# Fitting a Helical Minibinder to Glycine Cleavage System H Protein

The site on glycine cleavage system H protein posed a problem of mixed chemistry. Exposed hydrophobic side chains lay among acidic residues and loop backbone, so a partner had to cover nonpolar surface while accommodating polar groups that would otherwise face water.

Target sequence: MNPESCKYTEDHEWIYTENNVSTIGISKFAADELGEIVFVELPEKDSTLTNKDEFGTLESVKTVSSLYSPASGKIIDTNTSLEDDPGIVNQSPQEKGWLIKLELSDKSELDSLMSYDEYKTFLDTL

Starting 79-residue minibinder: SIVENLADQATRIKELVVEYRNTGDLKVLDEIARLTEELRVDVDYYAGMFAEDADFKEVQHHLETAEKLLAKFIEKANQ

This is the structural model for those sequences.
């Protein structure tokens, strides 16, 4: 996904929405902070998420990080490539390293998320 | 400290996981298996002592991840 076309959370998730289907991952900043990812735990397809629900975990060599949903909806796809090659998240966080696809139940929840420019400004405050 | 040593063992196992993915070297897989079993024994031994220690809980989580990955690697190696 083009980073400029995404919305962002303070937890460093990105969301890209086309129609009512969103693709979700973590930003390059988050991937760089975690270091080399060795394990990605994602929920099952067809599970339902509420906005801000923890939906999975990323484990790097050094630490564990929780993943939080930027929106409410049903999981319609998960990135099964990460099962055998979780390092894709480090190499291509906003393209090949996507985590889940969500069919949104409330598209208005996106209005409260940061634009790319707001997210860059947010990073400068850290 | 005891918890720091356990965390170092967990880190070493994860480094070997990266090496195994890169090489497919079954000797590396054997080392992952051995070290993961050793860490499980130590974690079980110390579990009562450090039950509320946040760093120890993180070690437990890393160990569980290592055990899941090991089972998957062994399954694939047998195919």
């Amino acid at each position: 996904m083009n980073p400029e076309s995404c919305k962002y959370t303070e937890d460093h998730e990105w969301i890209y929405t086309e129609n009512n289907v969103s693709t979700i991952g973590i930003s390059k900043f988050a991937a760089d902070e975690l270091g080399e990812i060795v394990f990605v735990e994602l929920p099952e397809k067809d599970s339902t998420l509420t906005n801000k629900d923890e939906f999975g975990t990323l484990e790097s060599v050094k630490t564990v990080s929780s993943l939080y949903s930027p929106a409410s909806g049903k999981i319609i796809d998960t990135n099964t490539s990460l099962e055998d090659d979780p390092g894709i998240v480090n190499q291509s966080p906003q393209e090949k390293g996507w985590l889940i696809k969500l069919e949104l139940s409330d598209k208005s929840e996106l209005d409260s998320l940061m634009s790319y420019d707001e997210y860059k400004t947010f990073l400068d405050t850290l | 400290s005891i918890v720091e040593n356990l965390a170092d063992q967990a880190t070493r196992i994860k480094e070997l996981v990266v090496e195994y993915r890169n090489t497919g070297d079954l000797k590396v897989l054997d080392e992952i298996a051995r070290l993961t079993e050793e860490l499980r024994v130590d974690v079980d031994y110390y579990a009562g002592m450090f039950a509320e220690d946040a760093d120890f809980k993180e070690v437990q989580h890393h160990l569980e991840t290592a055990e899941k990955l090991l089972a998957k690697f062994i399954e694939k190696a047998n195919q």

The binder met the target with its first and third helices. Each trial made one mutation in the incumbent, the best design up to that point, and was judged against it. All structures and binding outcomes described here were computed, and none was measured.

## 1. Arg21Gln

Binder Arg21, on helix 1, hydrogen-bonded to the backbone of target Val38 and rested against target Pro86. With Arg21Gln, the complex was predicted to form less readily, and the starting design remained the incumbent. Glutamine only grazed those two residues. Binder Lys14 also lost contact with target Val38, and binder Lys68 lost its salt bridge to target Glu41. The shorter, neutral side chain probably anchored the helix less well.

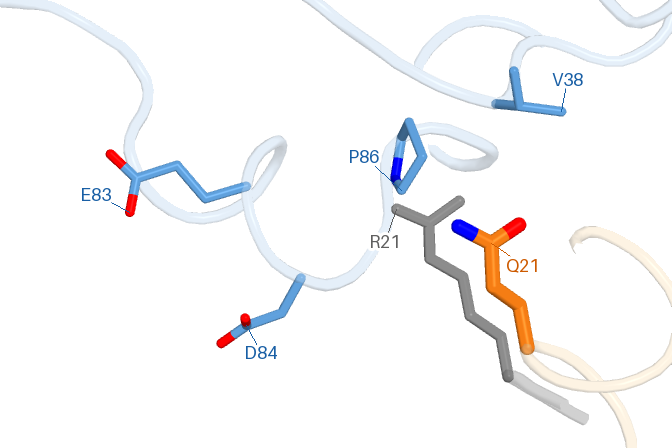
Arg21Gln near target Val38, Glu83, Asp84 and Pro86, with the old side chain in gray, the new one in orange and target residues in blue. These views use one predicted model apiece and draw its polar contacts as dashes; the description keeps to bonds found in a majority of the models.

## 2. Lys14Phe

Binder Lys14, on helix 1, lay against target Val38, Ser60 and Val61, with a salt bridge to Glu59 and a hydrogen bond to the Ser60 backbone. Our calculations indicated that Lys14Phe favored complex formation, and the variant became the incumbent. Phenylalanine gave up both polar bonds and settled against target Val38, Glu59 and Val61. Covering the valines with a nonpolar ring apparently outweighed bonds for which water also competes.

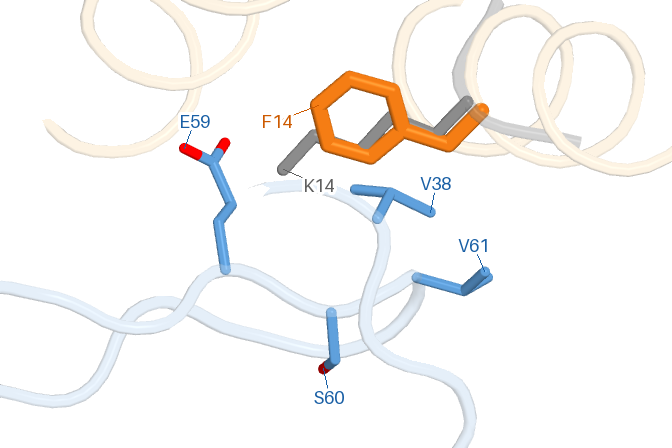
Lys14Phe beside target Val38, Glu59, Ser60 and Val61.

## 3. Met49Arg

Binder Met49, on helix 2, had no lasting contact with the target. The modelled grip of the Met49Arg variant neither tightened nor loosened, so the incumbent stood. Arginine found no partner either, suggesting that positive charge away from the interface offered little, even against an acidic target.

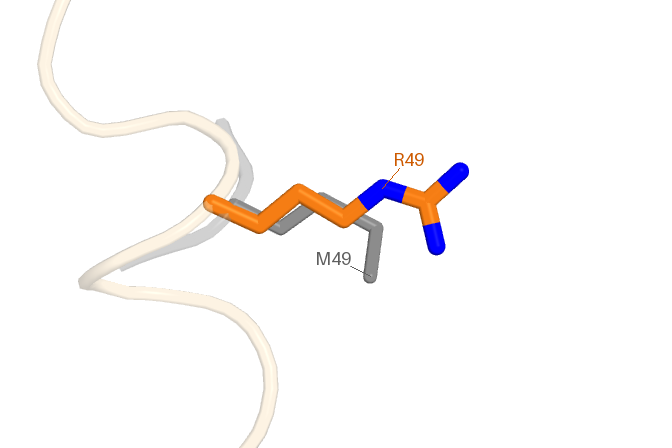
Met49Arg, with no target residue near enough to be drawn.

## 4. Leu69Ile

Binder Leu69, on helix 3, leaned on target Phe39. With Leu69Ile in place, predicted binding stayed level, and leucine was kept. Isoleucine met the same ring, so this contact seemed to tolerate different branching in a hydrophobic side chain of equal size.

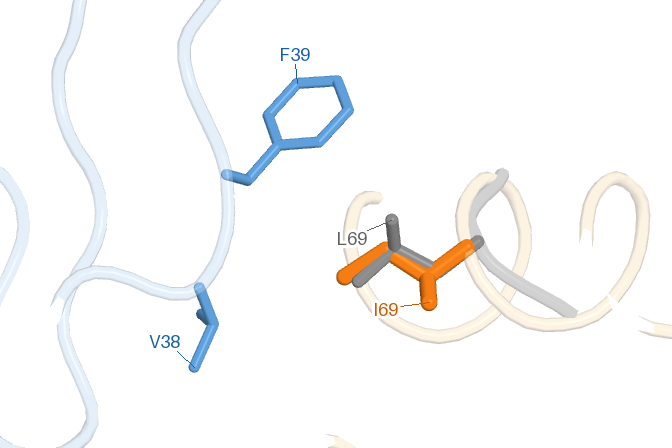
Leu69Ile beside target Val38 and Phe39.

## 5. Thr65Leu

Binder Thr65, on helix 3, sat against target Phe39 and Glu59 and hydrogen-bonded to the latter. With Thr65Leu, the modelled complex seemed far more loosely bound, and the mutation was discarded. Leucine touched both residues but could not supply the hydrogen bond. Binder Phe14 lost its contact with target Glu59, binder His62 its hydrogen bond to that residue, and binder His61 its contact with target Val64. Threonine's small size and hydroxyl probably let this whole cluster fit together.

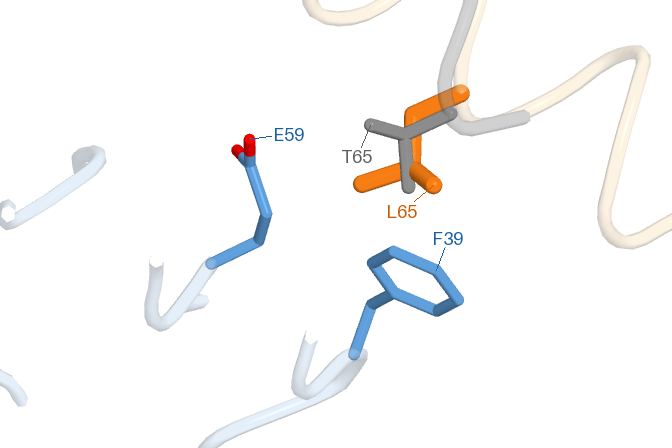
Thr65Leu beside target Phe39 and Glu59.

## 6. Phe14Tyr

Binder Phe14 covered target Val38, Glu59 and Val61. After Phe14Tyr, the complex was expected to form less readily, and phenylalanine stayed. Tyrosine contacted target Val38, Ser60 and Val61 and hydrogen-bonded to Glu59. Binder His61 gained packing against that glutamate, but binder His62 lost both its packing and its hydrogen bond there. The added hydroxyl may have competed for a carboxylate that already had partners.

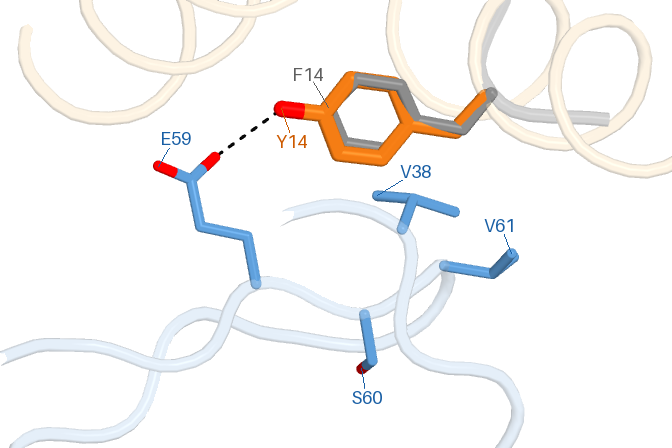
Phe14Tyr among target Val38, Glu59, Ser60 and Val61.

## 7. Tyr45Lys

Binder Tyr45, on helix 2, had no regular partner on the target. Our calculations indicated that Tyr45Lys was neutral toward complex formation, and it was not adopted. Lysine likewise made no sustained contact. A hydrogen bond appeared between binder Glu58 and target Thr63, without evident benefit.

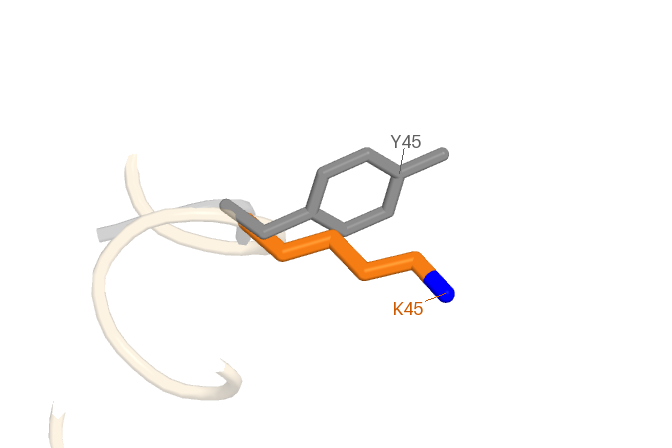
Tyr45Lys, with no target residue within drawing range.

## 8. Phe14Trp

This mutation enlarged the binder ring that lay on target Val38, Glu59 and Val61. The predicted grip of the Phe14Trp variant loosened greatly, and the incumbent held. Tryptophan kept both valines but lost Glu59, while binder Glu58 gained a hydrogen bond to target Thr63. These modest changes did not explain so large a loss, although the indole may have been too bulky to seat well.

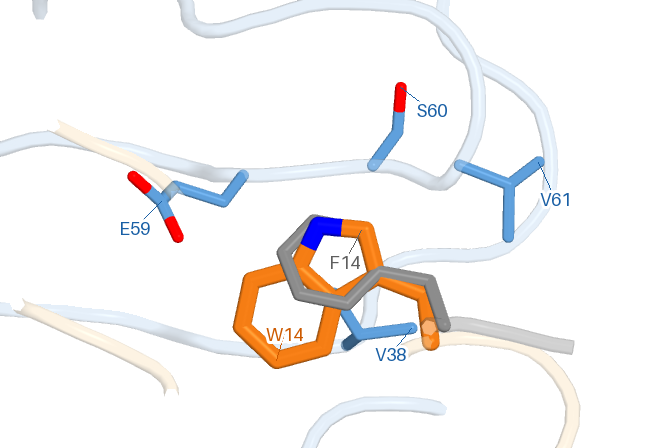
Phe14Trp beside target Val38, Glu59, Ser60 and Val61.

## 9. Leu69Ala

Binder Leu69 supplied a nonpolar contact with target Phe39. With Leu69Ala in place, predicted binding fell steeply, and leucine was retained. The variant could not be placed reliably on the target, so its contacts were unknown. Since isoleucine had served equally well, the likely requirement was enough hydrophobic bulk to reach the ring, which a methyl group lacked.

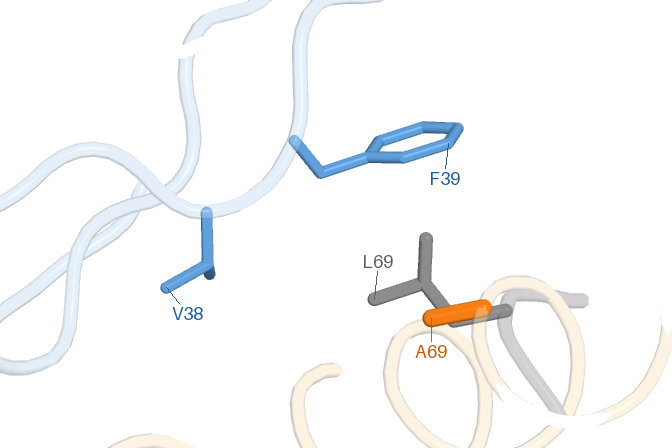
Leu69Ala near target Val38 and Phe39.

## 10. Glu58Val

Binder Glu58, on helix 3, only brushed target Lys62, Thr63 and Val64. With Glu58Val, the computed complex seemed just as tightly bound, and the incumbent was unchanged. Valine kept only a faint contact with target Lys62, suggesting that the carboxylate had contributed little.

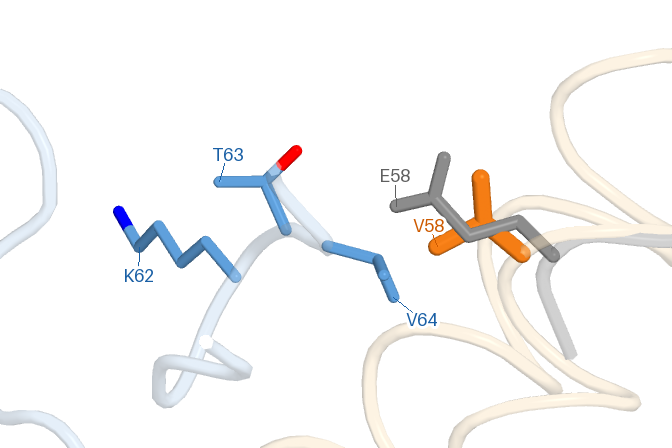
Glu58Val near target Lys62, Thr63 and Val64.

## 11. Arg21Thr

Binder Arg21 spanned the gap to the target's Val38 backbone and Pro86. With Arg21Thr, the complex was predicted to form far less readily, and arginine remained. No dependable bound arrangement emerged. Threonine is shorter than glutamine and its β-branching suits helices poorly, either of which could have made it the more damaging replacement.

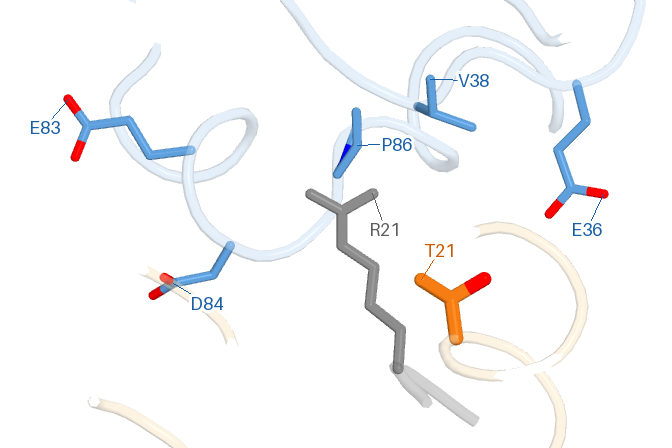
Arg21Thr with target Glu36, Val38, Glu83, Asp84 and Pro86.

## 12. Glu58Trp

Binder Glu58 skirted the target segment from Lys62 to Val64. Our calculations indicated that Glu58Trp disfavored complex formation, and it was dropped. Tryptophan made only glancing contacts with target Val61 through Val64. Because valine had been tolerated, the cost probably came from bulk that found no snug fit, rather than from the lost charge.

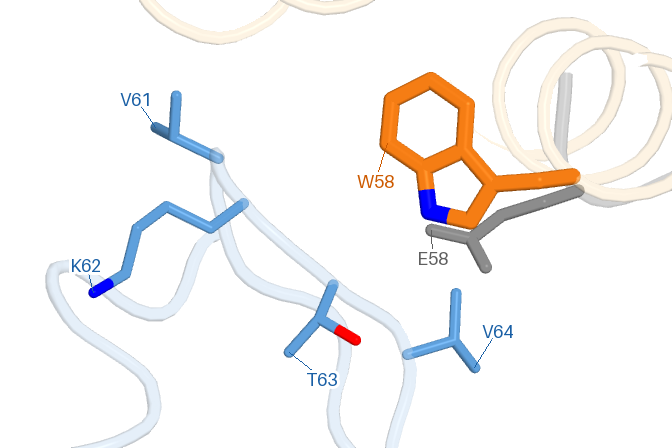
Glu58Trp near target Val61, Lys62, Thr63 and Val64.

## 13. Val18Ala

Binder Val18, on helix 1, rested on target Glu36. The modelled grip of the Val18Ala variant loosened, so valine stayed. Alanine scarcely reached the glutamate. The loss suggested that even a charged target residue offered useful packing surface, presumably through its methylene groups.

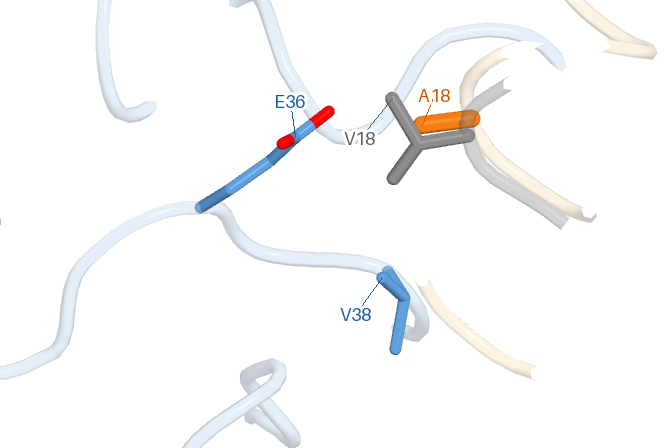
Val18Ala beside target Glu36 and Val38.

## 14. Lys72Tyr

Binder Lys72, on helix 3, made no persistent target contact. With Lys72Tyr in place, computed binding stayed level, and the incumbent stood. Tyrosine hydrogen-bonded to target Asp84, as did binder Glu58 to target Thr63. These peripheral bonds probably did little more than replace bonds to water.

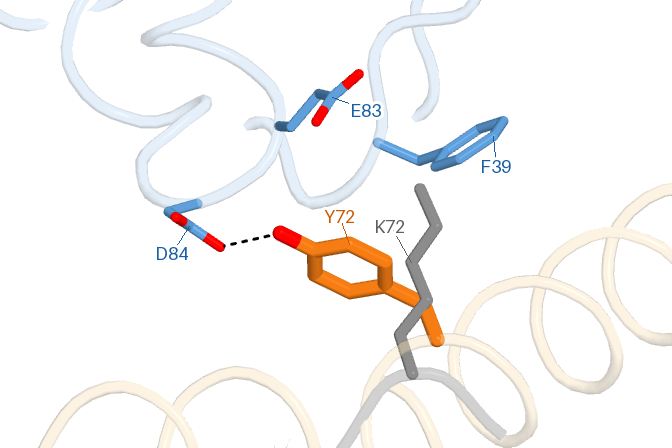
Lys72Tyr near target Phe39, Glu83 and Asp84.

## 15. Thr11Trp

Binder Thr11, on helix 1, lightly touched target Val61. With Thr11Trp, the modelled complex seemed much more loosely bound, and threonine was kept. Tryptophan made fuller contact with that valine, so the contacts did not explain the loss. The large ring may have crowded the target loop.

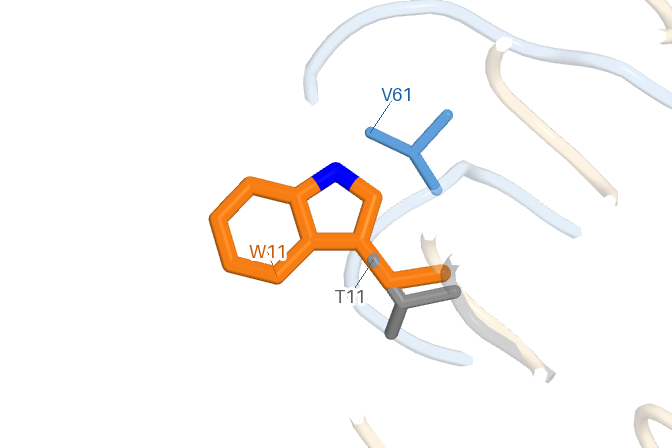
Thr11Trp beside target Val61.

## 16. Arg21Tyr

Here an aromatic ring replaced the binder arginine that engaged the target's Val38 backbone and Pro86. After Arg21Tyr, the complex was expected to form less readily, and the incumbent remained. Tyrosine preserved the backbone hydrogen bond and lay against target Val38, Asp84 and Pro86. Binder Val17 also reached target Val38, and binder Lys72 bonded to the backbone of target Glu83. With all three neutral replacements faring worse, arginine's charge near the target's acidic residues plausibly mattered alongside its reach.

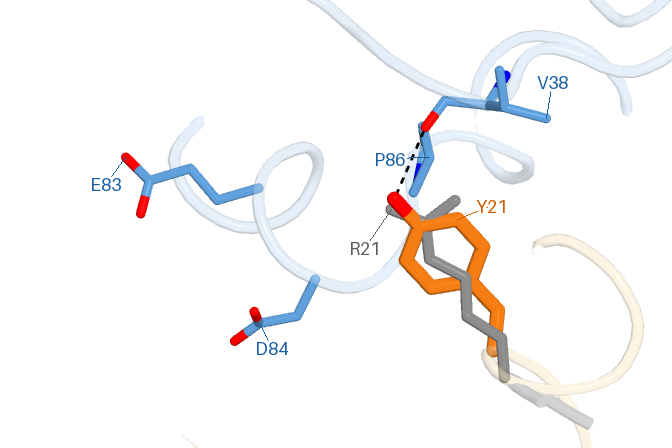
Arg21Tyr among target Val38, Glu83, Asp84 and Pro86.

## 17. Thr65Asp

Binder Thr65 contacted target Phe39 while hydrogen-bonding to target Glu59. Our calculations indicated that Thr65Asp strongly disfavored complex formation, and it was rejected. The variant's position on the target was uncertain. Aspartate would probably have set one negative charge against another, and, like leucine, it lacked threonine's hydrogen-bond donor.

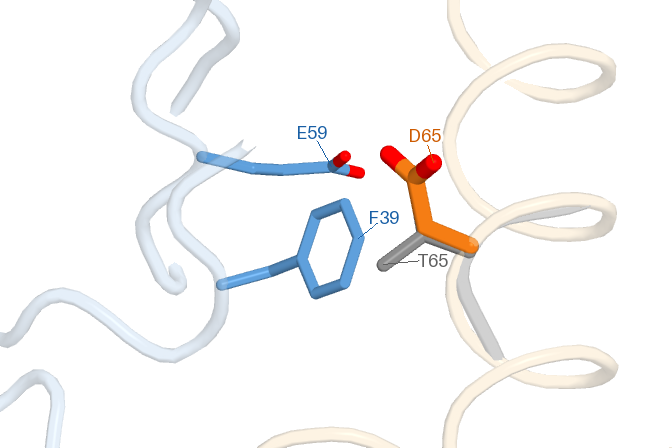
Thr65Asp, laid onto the earlier design's pose, with target Phe39 and Glu59.

## 18. His62Arg

In the incumbent, binder His62 on helix 3 lay against target Glu59 and Thr63 and hydrogen-bonded to the glutamate. The predicted grip of the His62Arg variant tightened, and it became the incumbent, with Lys14Phe carried along. Arginine formed a salt bridge with target Glu59, hydrogen-bonded to the backbone of target Ser60, Val61 and Thr63, and rested on Thr63 and Val64. Binder Glu58 gained packing against target Val64, while binder Phe14 lost contact with target Glu59. The guanidinium group probably helped by satisfying the carboxylate and the loop backbone at once.

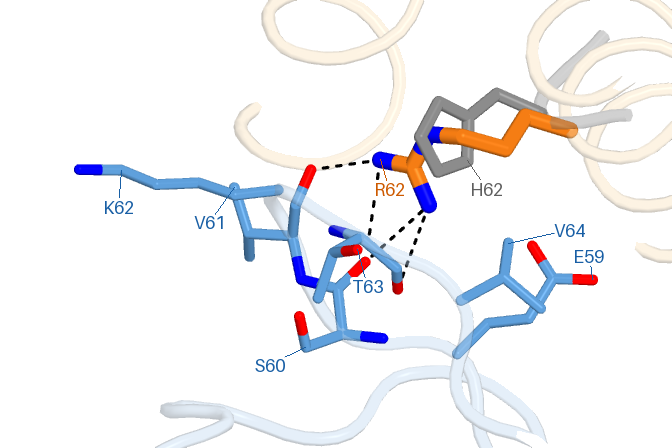
His62Arg beside the target segment from Glu59 to Val64.

## 19. His61Gln

Binder His61, on helix 3, hydrogen-bonded to target Glu59 and touched target Val64. With His61Gln in place, predicted binding stayed level, and histidine was retained. Glutamine kept the valine contact but lost the hydrogen bond, which was perhaps dispensable because binder Arg62 and Thr65 already engaged that carboxylate.

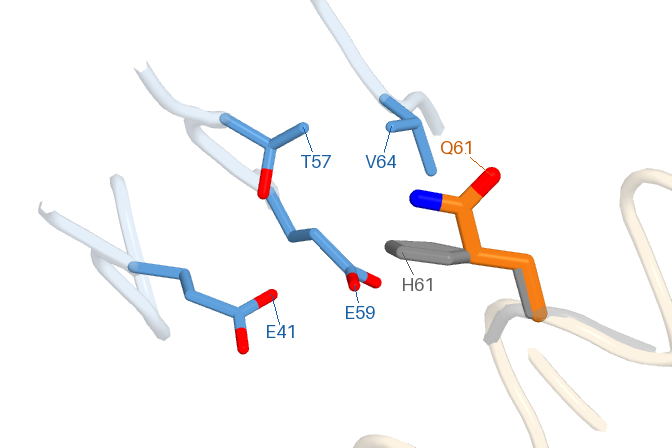
His61Gln near target Glu41, Thr57, Glu59 and Val64.

## The resulting design

The best design combined Lys14Phe+His62Arg. It was predicted to bind far better than the starting design, and its interface was modelled with confidence.

Final sequence: SIVENLADQATRIFELVVEYRNTGDLKVLDEIARLTEELRVDVDYYAGMFAEDADFKEVQHRLETAEKLLAKFIEKANQ

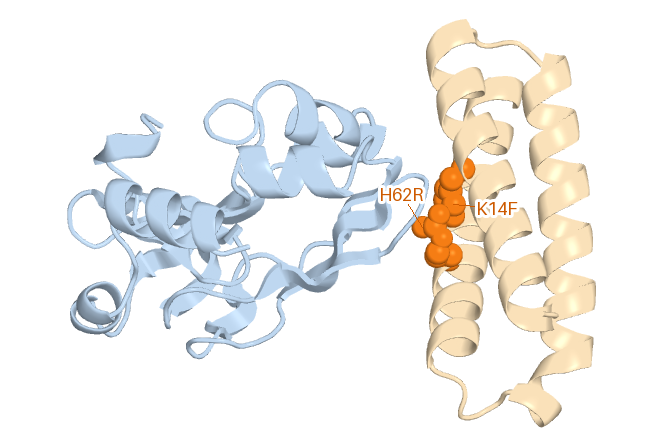
The whole final complex, with the target in pale blue, the binder in pale orange and the Lys14Phe+His62Arg side chains as orange spheres.

## What the target asked of a binder

The predictions favored well-sized hydrophobic side chains over the target's packing surfaces. At binder position 14, beside target Val38, phenylalanine surpassed lysine, tyrosine and tryptophan. Leucine or isoleucine suited position 69 against target Phe39, and valine outdid alanine at position 18 against target Glu36.

They also favored hydrogen-bond donors directed at the target's Glu59 and exposed backbone. Binder Arg62 served both the carboxylate and the adjoining loop, binder Thr65 paired a bond to Glu59 with contact on target Phe39, and binder Arg21 reached the backbone of target Val38. Binder Lys68 and Lys76 formed salt bridges with target Glu41 and Asp84, respectively, although no trial tested them.

The substitutions tried at binder positions 45, 49, 61 and 72 made little predicted difference, as did valine at 58. The calculations argued against tryptophan at 11, 14 or 58, alanine at 18 or 69, neutral replacements for Arg21, and leucine or aspartate at 65. Additional contacts alone were a poor guide, for the predictions favored side chains whose size, charge and hydrogen bonding together matched the surface opposite them.